User: The target is a type II toxin-antitoxin system RelE/ParE family toxin from Rhodovulum sulfidophilum.

Target sequence: MKIVRTKRYLKDLKRIRATEAEAEAVEQMIATNPEAGDVIQGLRGVRKIRFGLRNKGKSGGGRAIYFLMVNDDVAIMITAYMKKEQSDLTTTQRKAILKMLEDLHDD

Starting nanobody, numbered sequentially along its chain: QVKLQESGGGLVQPGESLTLSCAVSVRGISPLLMGWYRQAPGKQREMVASILYEGVTIYLDSVKGRFTVSRDNTKNTVKLQMNSLKPEDTAIYYCNAAIFLDGAFGEYWGQGTQVTVSS

The predicted pose of the binder on its target:
Amino acid sequence: MKIVRTKRYLKDLKRIRATEAEAEAVEQMIATNPEAGDVIQGLRGVRKIRFGLRNKGKSGGGRAIYFLMVNDDVAIMITAYMKKEQSDLTTTQRKAILKMLEDLHDD
Amino acid sequence: QVKLQESGGGLVQPGESLTLSCAVSVRGISPLLMGWYRQAPGKQREMVASILYEGVTIYLDSVKGRFTVSRDNTKNTVKLQMNSLKPEDTAIYYCNAAIFLDGAFGEYWGQGTQVTVSS
């Protein structure tokens, strides 16, 4: 399976201070497991995988990658967020994901 | 309805080039992902090249440096420039598009175009 990184995803990885090694480890998990991630209700096939390997201490897990499994050959890395005190995306974050997936129109 | 129409296949000698083209018949919508798959006799279909609407590309390792995928979001067309063709590239090439339409994700396929590279 091949991984396609969006510009938004790459920008988000920098913002949440995910290392290349951390991102590659998650992407490899996705590439080798067609059942990877949790399906997110209301986000049109988007799945979530959590990771937090930088500090395995009390706060090591607080980042998530959101992706779309297109088929057995291609997955699209959509975005990434910090999960500070929330288990789910905010309304604003959900709208941003849906806009990216739906707003692929010319004017 | 969404329809995909491939063109540009044919018979060529090793080392020659071909350009495949695919038109996606949908208006006002740019597909999230467009690309090319191929299937040789007795083998599974494999992704050759894909391109996001924003221009990010991905390639099958064996075609990197020889094939180039591009898209025109105004015409909703995707092209595959195939250079330095090898007998191993012989296959039916399929256009593929991933489109969010009516609030749902859909994957759409063309009927395929034959590419034959003979010695």

Model: All structures and binding effects discussed here are predicted, not measured.

User: The first trial is Y53D/E54D. Binder Tyr53 contacts target Leu104, and binder Glu54 contacts target Thr6 and Lys7. Is this version predicted to bind better?

Model: No, it is predicted to be far poorer, with no reliable pose. Losing an aromatic ring, shortening Glu54, or both may be responsible. The starting design remains the parent.

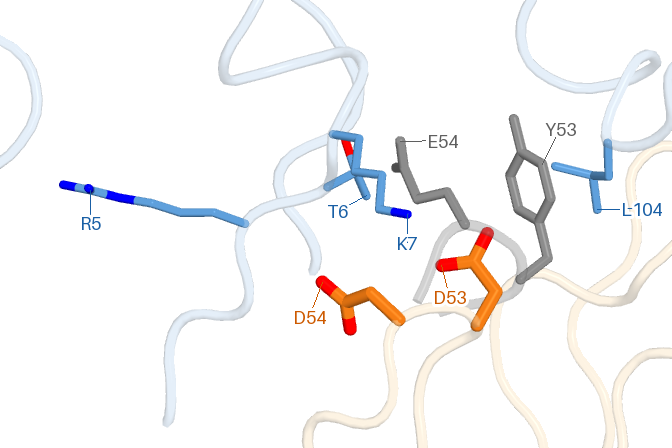
Y53D/E54D, with old side chains gray, new ones orange, and target Thr6, Lys7 and Leu104 blue. In every panel, a dashed line is a polar contact in that particular model; the discussion ignores those that don't recur across predictions.

User: Y53K/I99V replaces the same tyrosine, plus binder Ile99, which has no stable contact. Should I expect a boost?

Model: Yes, a boost is predicted, and this becomes the parent. Lys53 lies against target Leu104 and His105 and hydrogen-bonds to the Leu104 backbone. Val99 stays unengaged, so lysine's reach is the likelier cause, though neither mutation is tested alone.

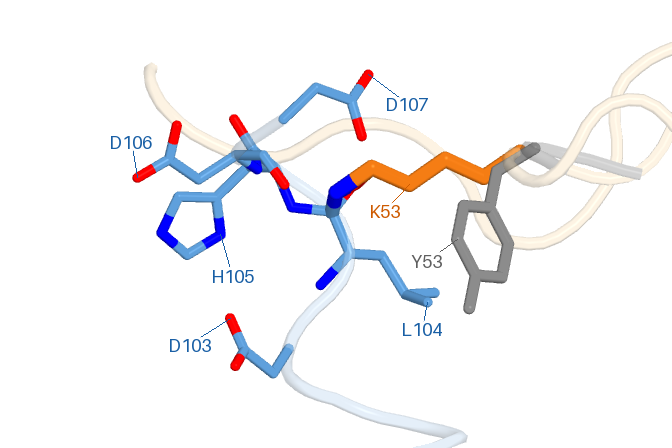
Y53K beside target Leu104 and His105.

User: Does S50P/K53R lose predicted affinity? Binder Ser50 grazes target Val74, while Lys53 holds target Leu104 and His105.

Model: No, predicted affinity is preserved, and the parent stays. Pro50 remains peripheral, while Arg53 contacts target Asp103 and bonds to the Met100 backbone, perhaps trading one backbone bond for another.

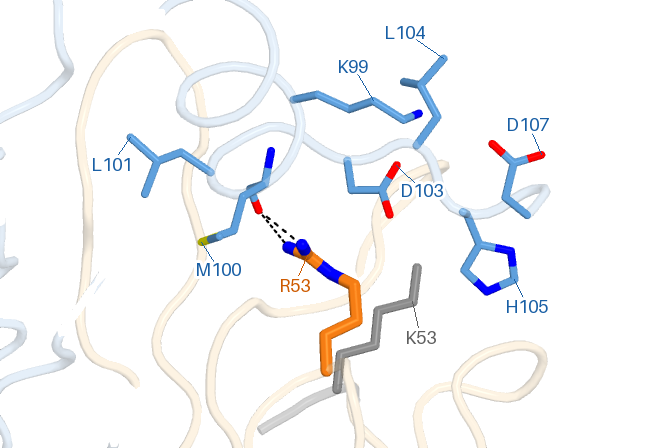
K53R near target Met100, Asp103 and Leu104.

User: Binder Leu32 rests on target Ile76 and Leu104. Is L32F predicted to improve on the parent?

Model: No, it is a large predicted step backward. No dependable pose emerges, so the ring may fit poorly in this parent's arrangement.

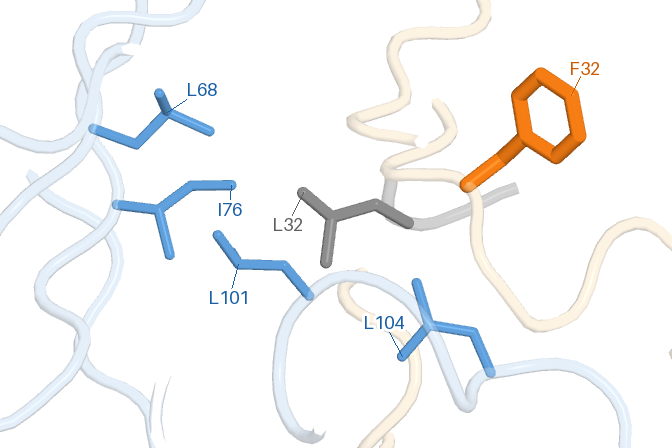
L32F overlaid on the parent's pose, near target Ile76 and Leu104.

User: Binder Phe100 touches target Arg44, Leu68 and Leu101, and the binder's Gly103 backbone bonds to that arginine. Which way would F100Q/G103W move binding?

Model: Sharply downward in the prediction, without a credible pose. Glutamine may sacrifice hydrophobic packing, or tryptophan may crowd the loop.

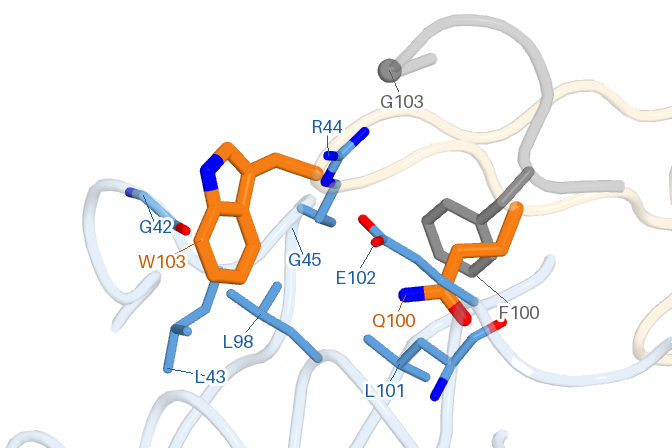
F100Q/G103W overlaid on the parent's pose, near target Arg44 and Leu101.

User: Is E54L/Y59W a better predicted binder? Glu54 touches target Thr6 and bonds to the Lys7 backbone; binder Tyr59 skims target Lys2.

Model: No, it is predicted to be poorer. Leu54 turns to target Leu104, and Trp59 stays marginal. Leucine's side chain cannot hydrogen-bond, which plausibly contributes.

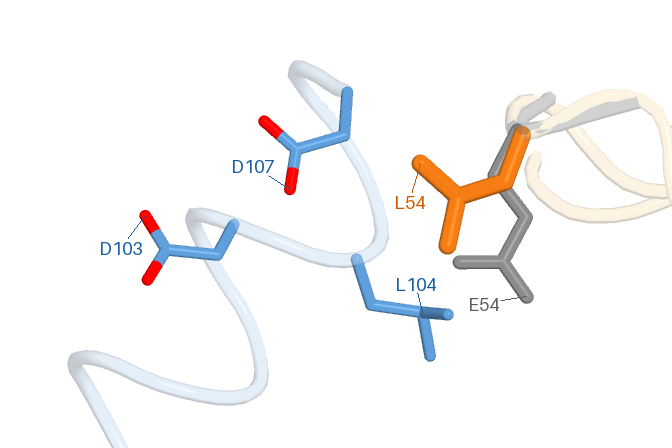
E54L near target Leu104, with the parent overlaid on the new pose.

User: Should I expect a boost from S30Y/E107D? Binder Ser30 brushes target Leu104 and His105, and binder Glu107 bonds to target Asn71.

Model: No, expect a steep decline. Tyr30 reaches target His105, but Asp107 seems too short to keep the Asn71 bond. Binder Lys53 also loses its bond to the target backbone.

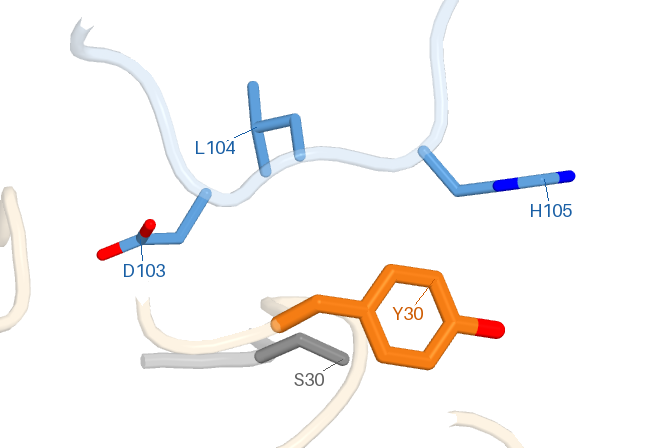
S30Y beside target Asp103, Leu104 and His105.

User: Does L52I/K53D cost predicted affinity? Binder Leu52 sits on target Val4, Thr6 and Ile76, and binder Lys53 bonds to target Leu104.

Model: Yes, the predicted loss is large. Ile52 gives up Thr6, and Asp53 touches Leu104 without bonding. Aspartate cannot donate to a backbone carbonyl and may be repelled by this acidic stretch of the target.

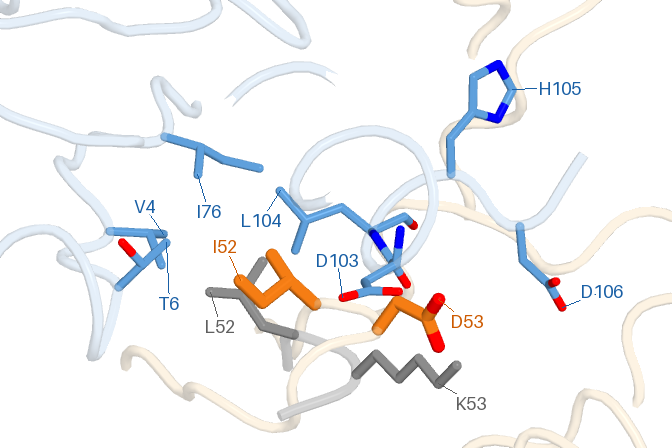
L52I/K53D with target Val4, Thr6, Ile76 and Leu104.

User: Binder Ile29 grazes target His105, and Glu54 holds target Thr6 and Lys7. Is I29F/E54G predicted to be an improvement?

Model: No, a major setback is predicted. Phe29 only skims target Asp106, and Gly54 has no lasting contact. Removing glutamate beside the positive Lys7 probably hurts.

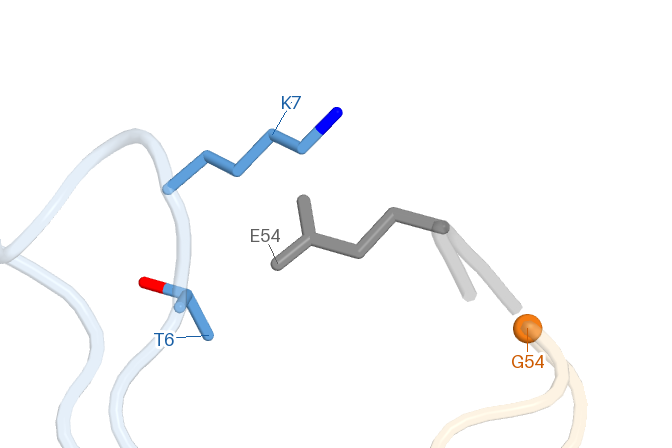
E54G beside target Thr6 and Lys7.

User: Where would L32A/E54K take binding? Leu32 covers target Ile76 and Leu104, and binder Glu54 lies against target Lys7.

Model: Far downward, the predictions say, with no trustworthy pose. Alanine may leave a hydrophobic gap, and the new lysine may repel Lys7.

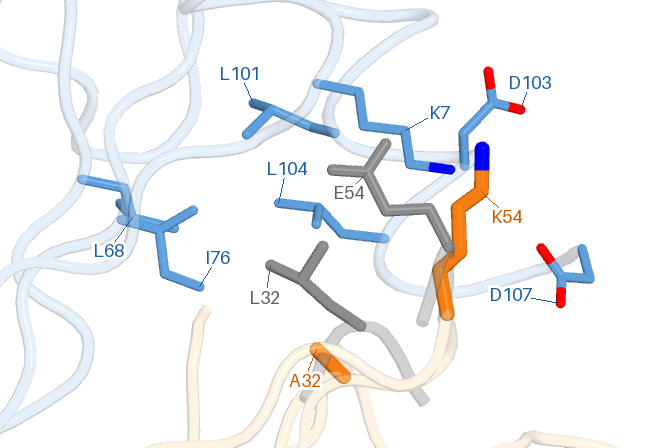
L32A/E54K with target Lys7, Ile76 and Leu104.

User: Binder Phe105 contacts target Leu68 and Val70, and binder Glu107 bonds to target Asn71. Is F105W/E107Q predicted to bind better?

Model: Yes, it is the better predicted binder and the new parent. The pose shifts, and both residues keep those contacts while adding hydrogen bonds to the target backbone: Trp105 to Arg44, Gln107 to Val70. Each brings a side-chain NH donor its predecessor lacks, so either could explain the gain.

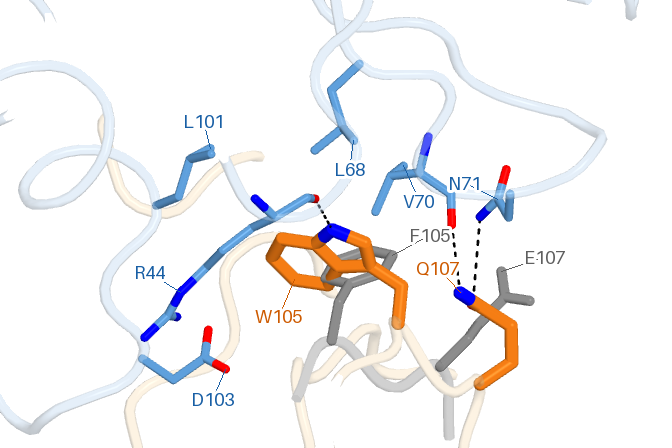
F105W/E107Q with target Arg44, Leu68, Val70 and Asn71.

User: Binder Ala98 hardly reaches target Val70. Should I expect A98P to boost binding?

Model: Yes, a boost is predicted, and the mutation joins the parent. Pro98 settles against Val70, and binder Tyr37 regains a bond to target Asn71. Proline probably fills a small gap and may stiffen CDR3.

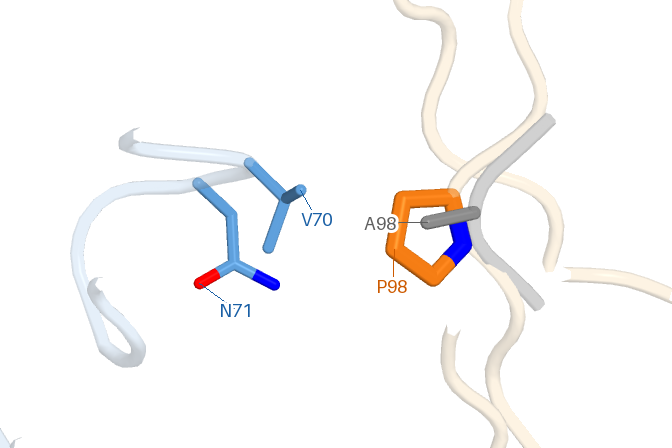
A98P beside target Val70 and Asn71.

User: Does V56Y/F100P lose predicted affinity? Binder Val56 touches target Val4 and Lys7, and binder Phe100 leans on target Arg44.

Model: Yes, predicted affinity falls heavily, and the pose is uncertain. Tyrosine might be too bulky, or proline might remove useful packing and distort CDR3.

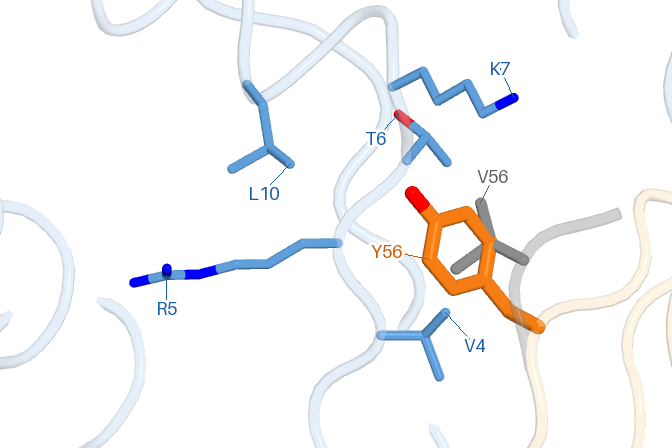
V56Y near target Val4 and Lys7.

User: Binder Ser30 now brushes target Glu102, while Pro98 contacts target Val70. Is S30N/P98V a predicted improvement?

Model: No, it is a predicted step backward. Asn30 meets target His105 and Val98 keeps Val70, but binder Tyr37 loses its contacts with target Asn71 and Asp73. Proline's shape may matter beyond packing, though Asn30 could share the blame.

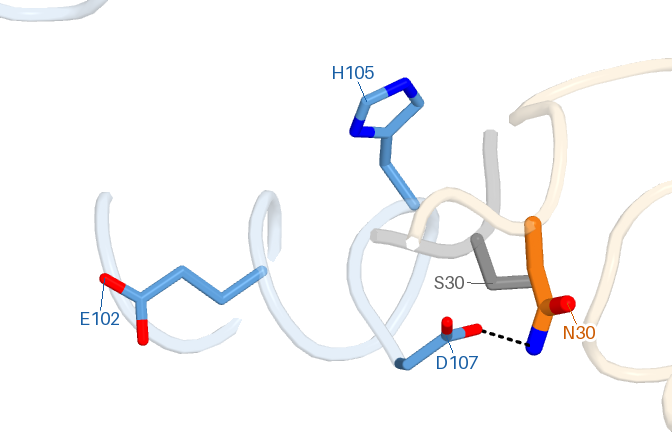
S30N near target Glu102 and His105.

User: Binder Leu52 rests on target Val4 and Ile76. If the parent acquires L52F, which way does binding move?

Model: Steeply downward, by prediction. Phe52 keeps both and adds target Thr6, but binder Glu54 loses its Thr6 contact and one bond to target Lys7. The ring probably displaces its neighbor.

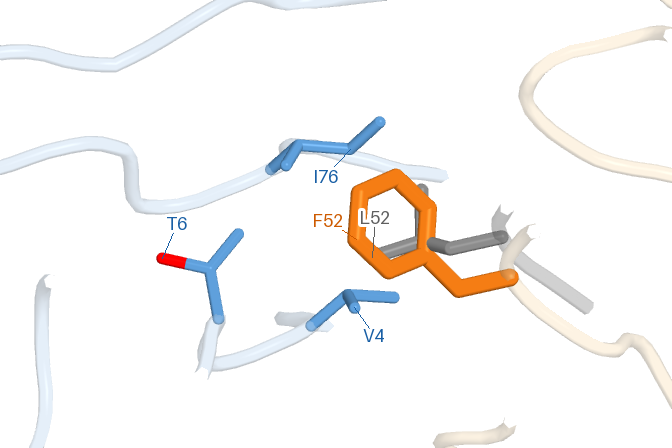
L52F against target Val4, Thr6 and Ile76.

User: In this parent, Leu32 contacts only target Ile76. Is L32F predicted to bind better here?

Model: No, they are predicted to be on par, so leucine stays. Phe32 touches target Ile76, Met100 and Leu101, and its backbone bonds to target Asp103. The shifted pose may now leave room for the ring, but the contacts don't explain the absence of a gain.

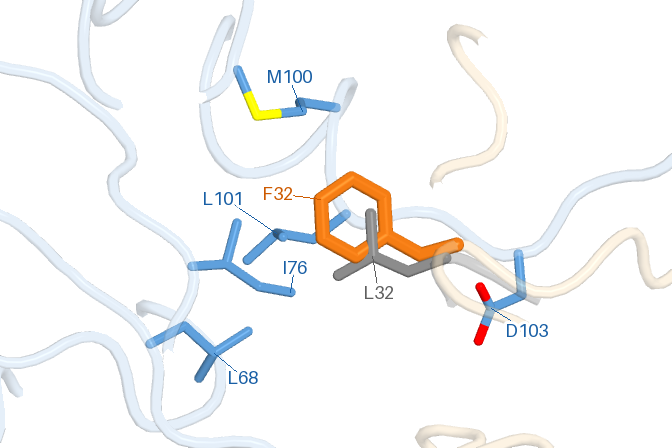
L32F with target Ile76, Met100, Leu101 and Asp103.

User: Should I expect a boost from V56R, replacing the valine on target Val4 and Lys7?

Model: No, expect no change, and the parent stays. Arg56 keeps Lys7 and trades Val4 for a bond to the target's Arg5 backbone, apparently an even exchange.

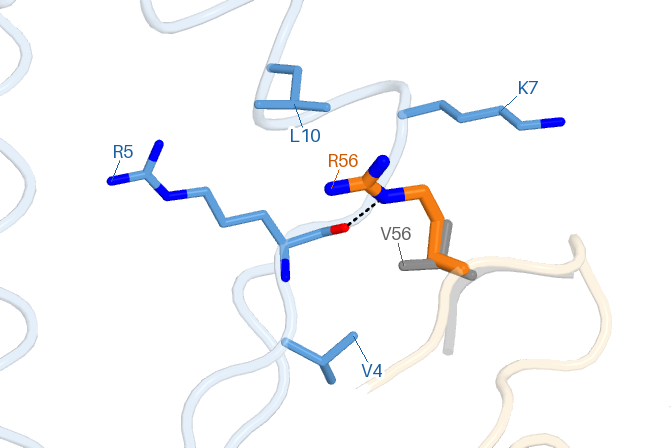
V56R near target Val4, Arg5 and Lys7.

User: Binder Leu33 sits against target Val74. Does L33T lose predicted affinity?

Model: Yes, a large loss is predicted, with no convincing pose. Threonine is probably too short and polar for this hydrophobic strand surface.

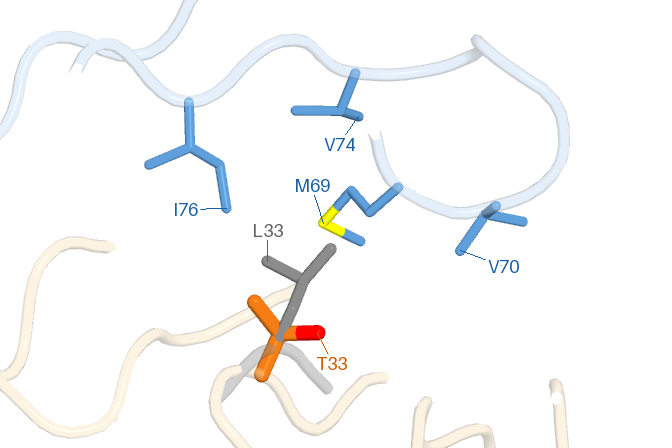
L33T near target Val70, Val74 and Ile76.

User: Binder Glu54 touches target Thr6 and Lys7, bonding to the latter. Is E54G alone predicted to improve on the parent?

Model: No, it is a large predicted step backward. Gly54 makes no persistent contact. With the mutation isolated, glutamate looks like an anchor, although glycine may also loosen CDR2.

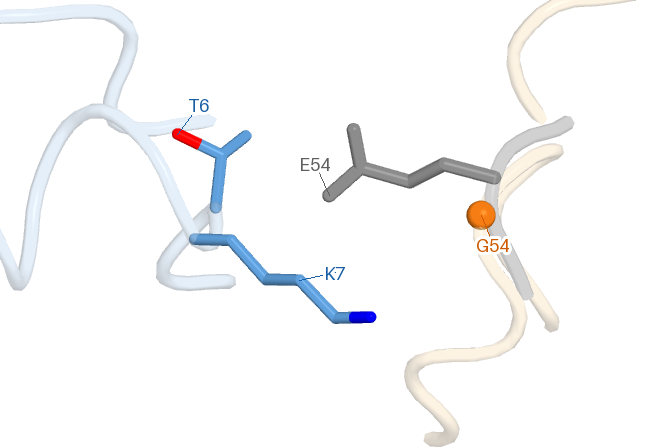
E54G next to target Thr6 and Lys7.

User: Which design is best overall, and what does this target want?

Model: The best carries Y53K/A98P/I99V/F105W/E107Q. It has a confidently modelled interface and is predicted to bind far better than the start.

Its sequence: QVKLQESGGGLVQPGESLTLSCAVSVRGISPLLMGWYRQAPGKQREMVASILKEGVTIYLDSVKGRFTVSRDNTKNTVKLQMNSLKPEDTAIYYCNAPVFLDGAWGQYWGQGTQVTVSS

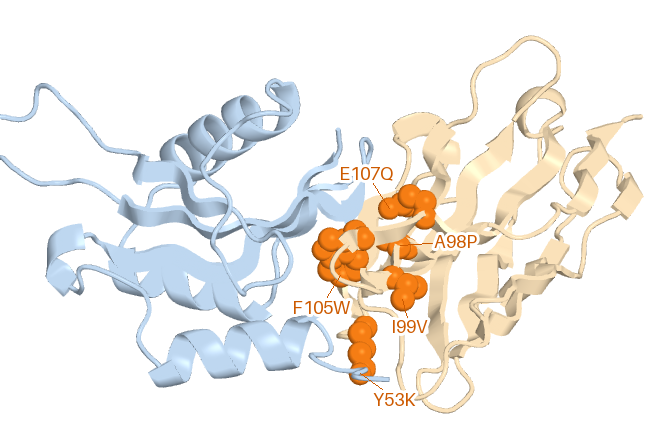
The final complex, with the target pale blue, the binder pale orange and mutated side chains as orange spheres.

The predictions favor hydrophobic cover for the target's strands, with binder leucines 32, 33 and 52 over target Val4, Val74 and Ile76, and binder Pro98 against target Val70. Around that core, they favor side chains that hydrogen-bond to the target backbone: Glu54 to Lys7, Trp105 to Arg44 and Gln107 to Val70, the last two tested only together. Binder Phe100, on target Arg44, and a long basic residue at binder position 53 also look worth keeping, though that evidence comes from paired mutations and Lys53 is not among the final contacts.

They disfavor removing Glu54, a small polar residue at 33 and an aromatic ring at 52, and probably aspartate at 53 or 107. Arginine at 56 is tolerated, while tolerance of phenylalanine at 32 depends on the rest of the binder.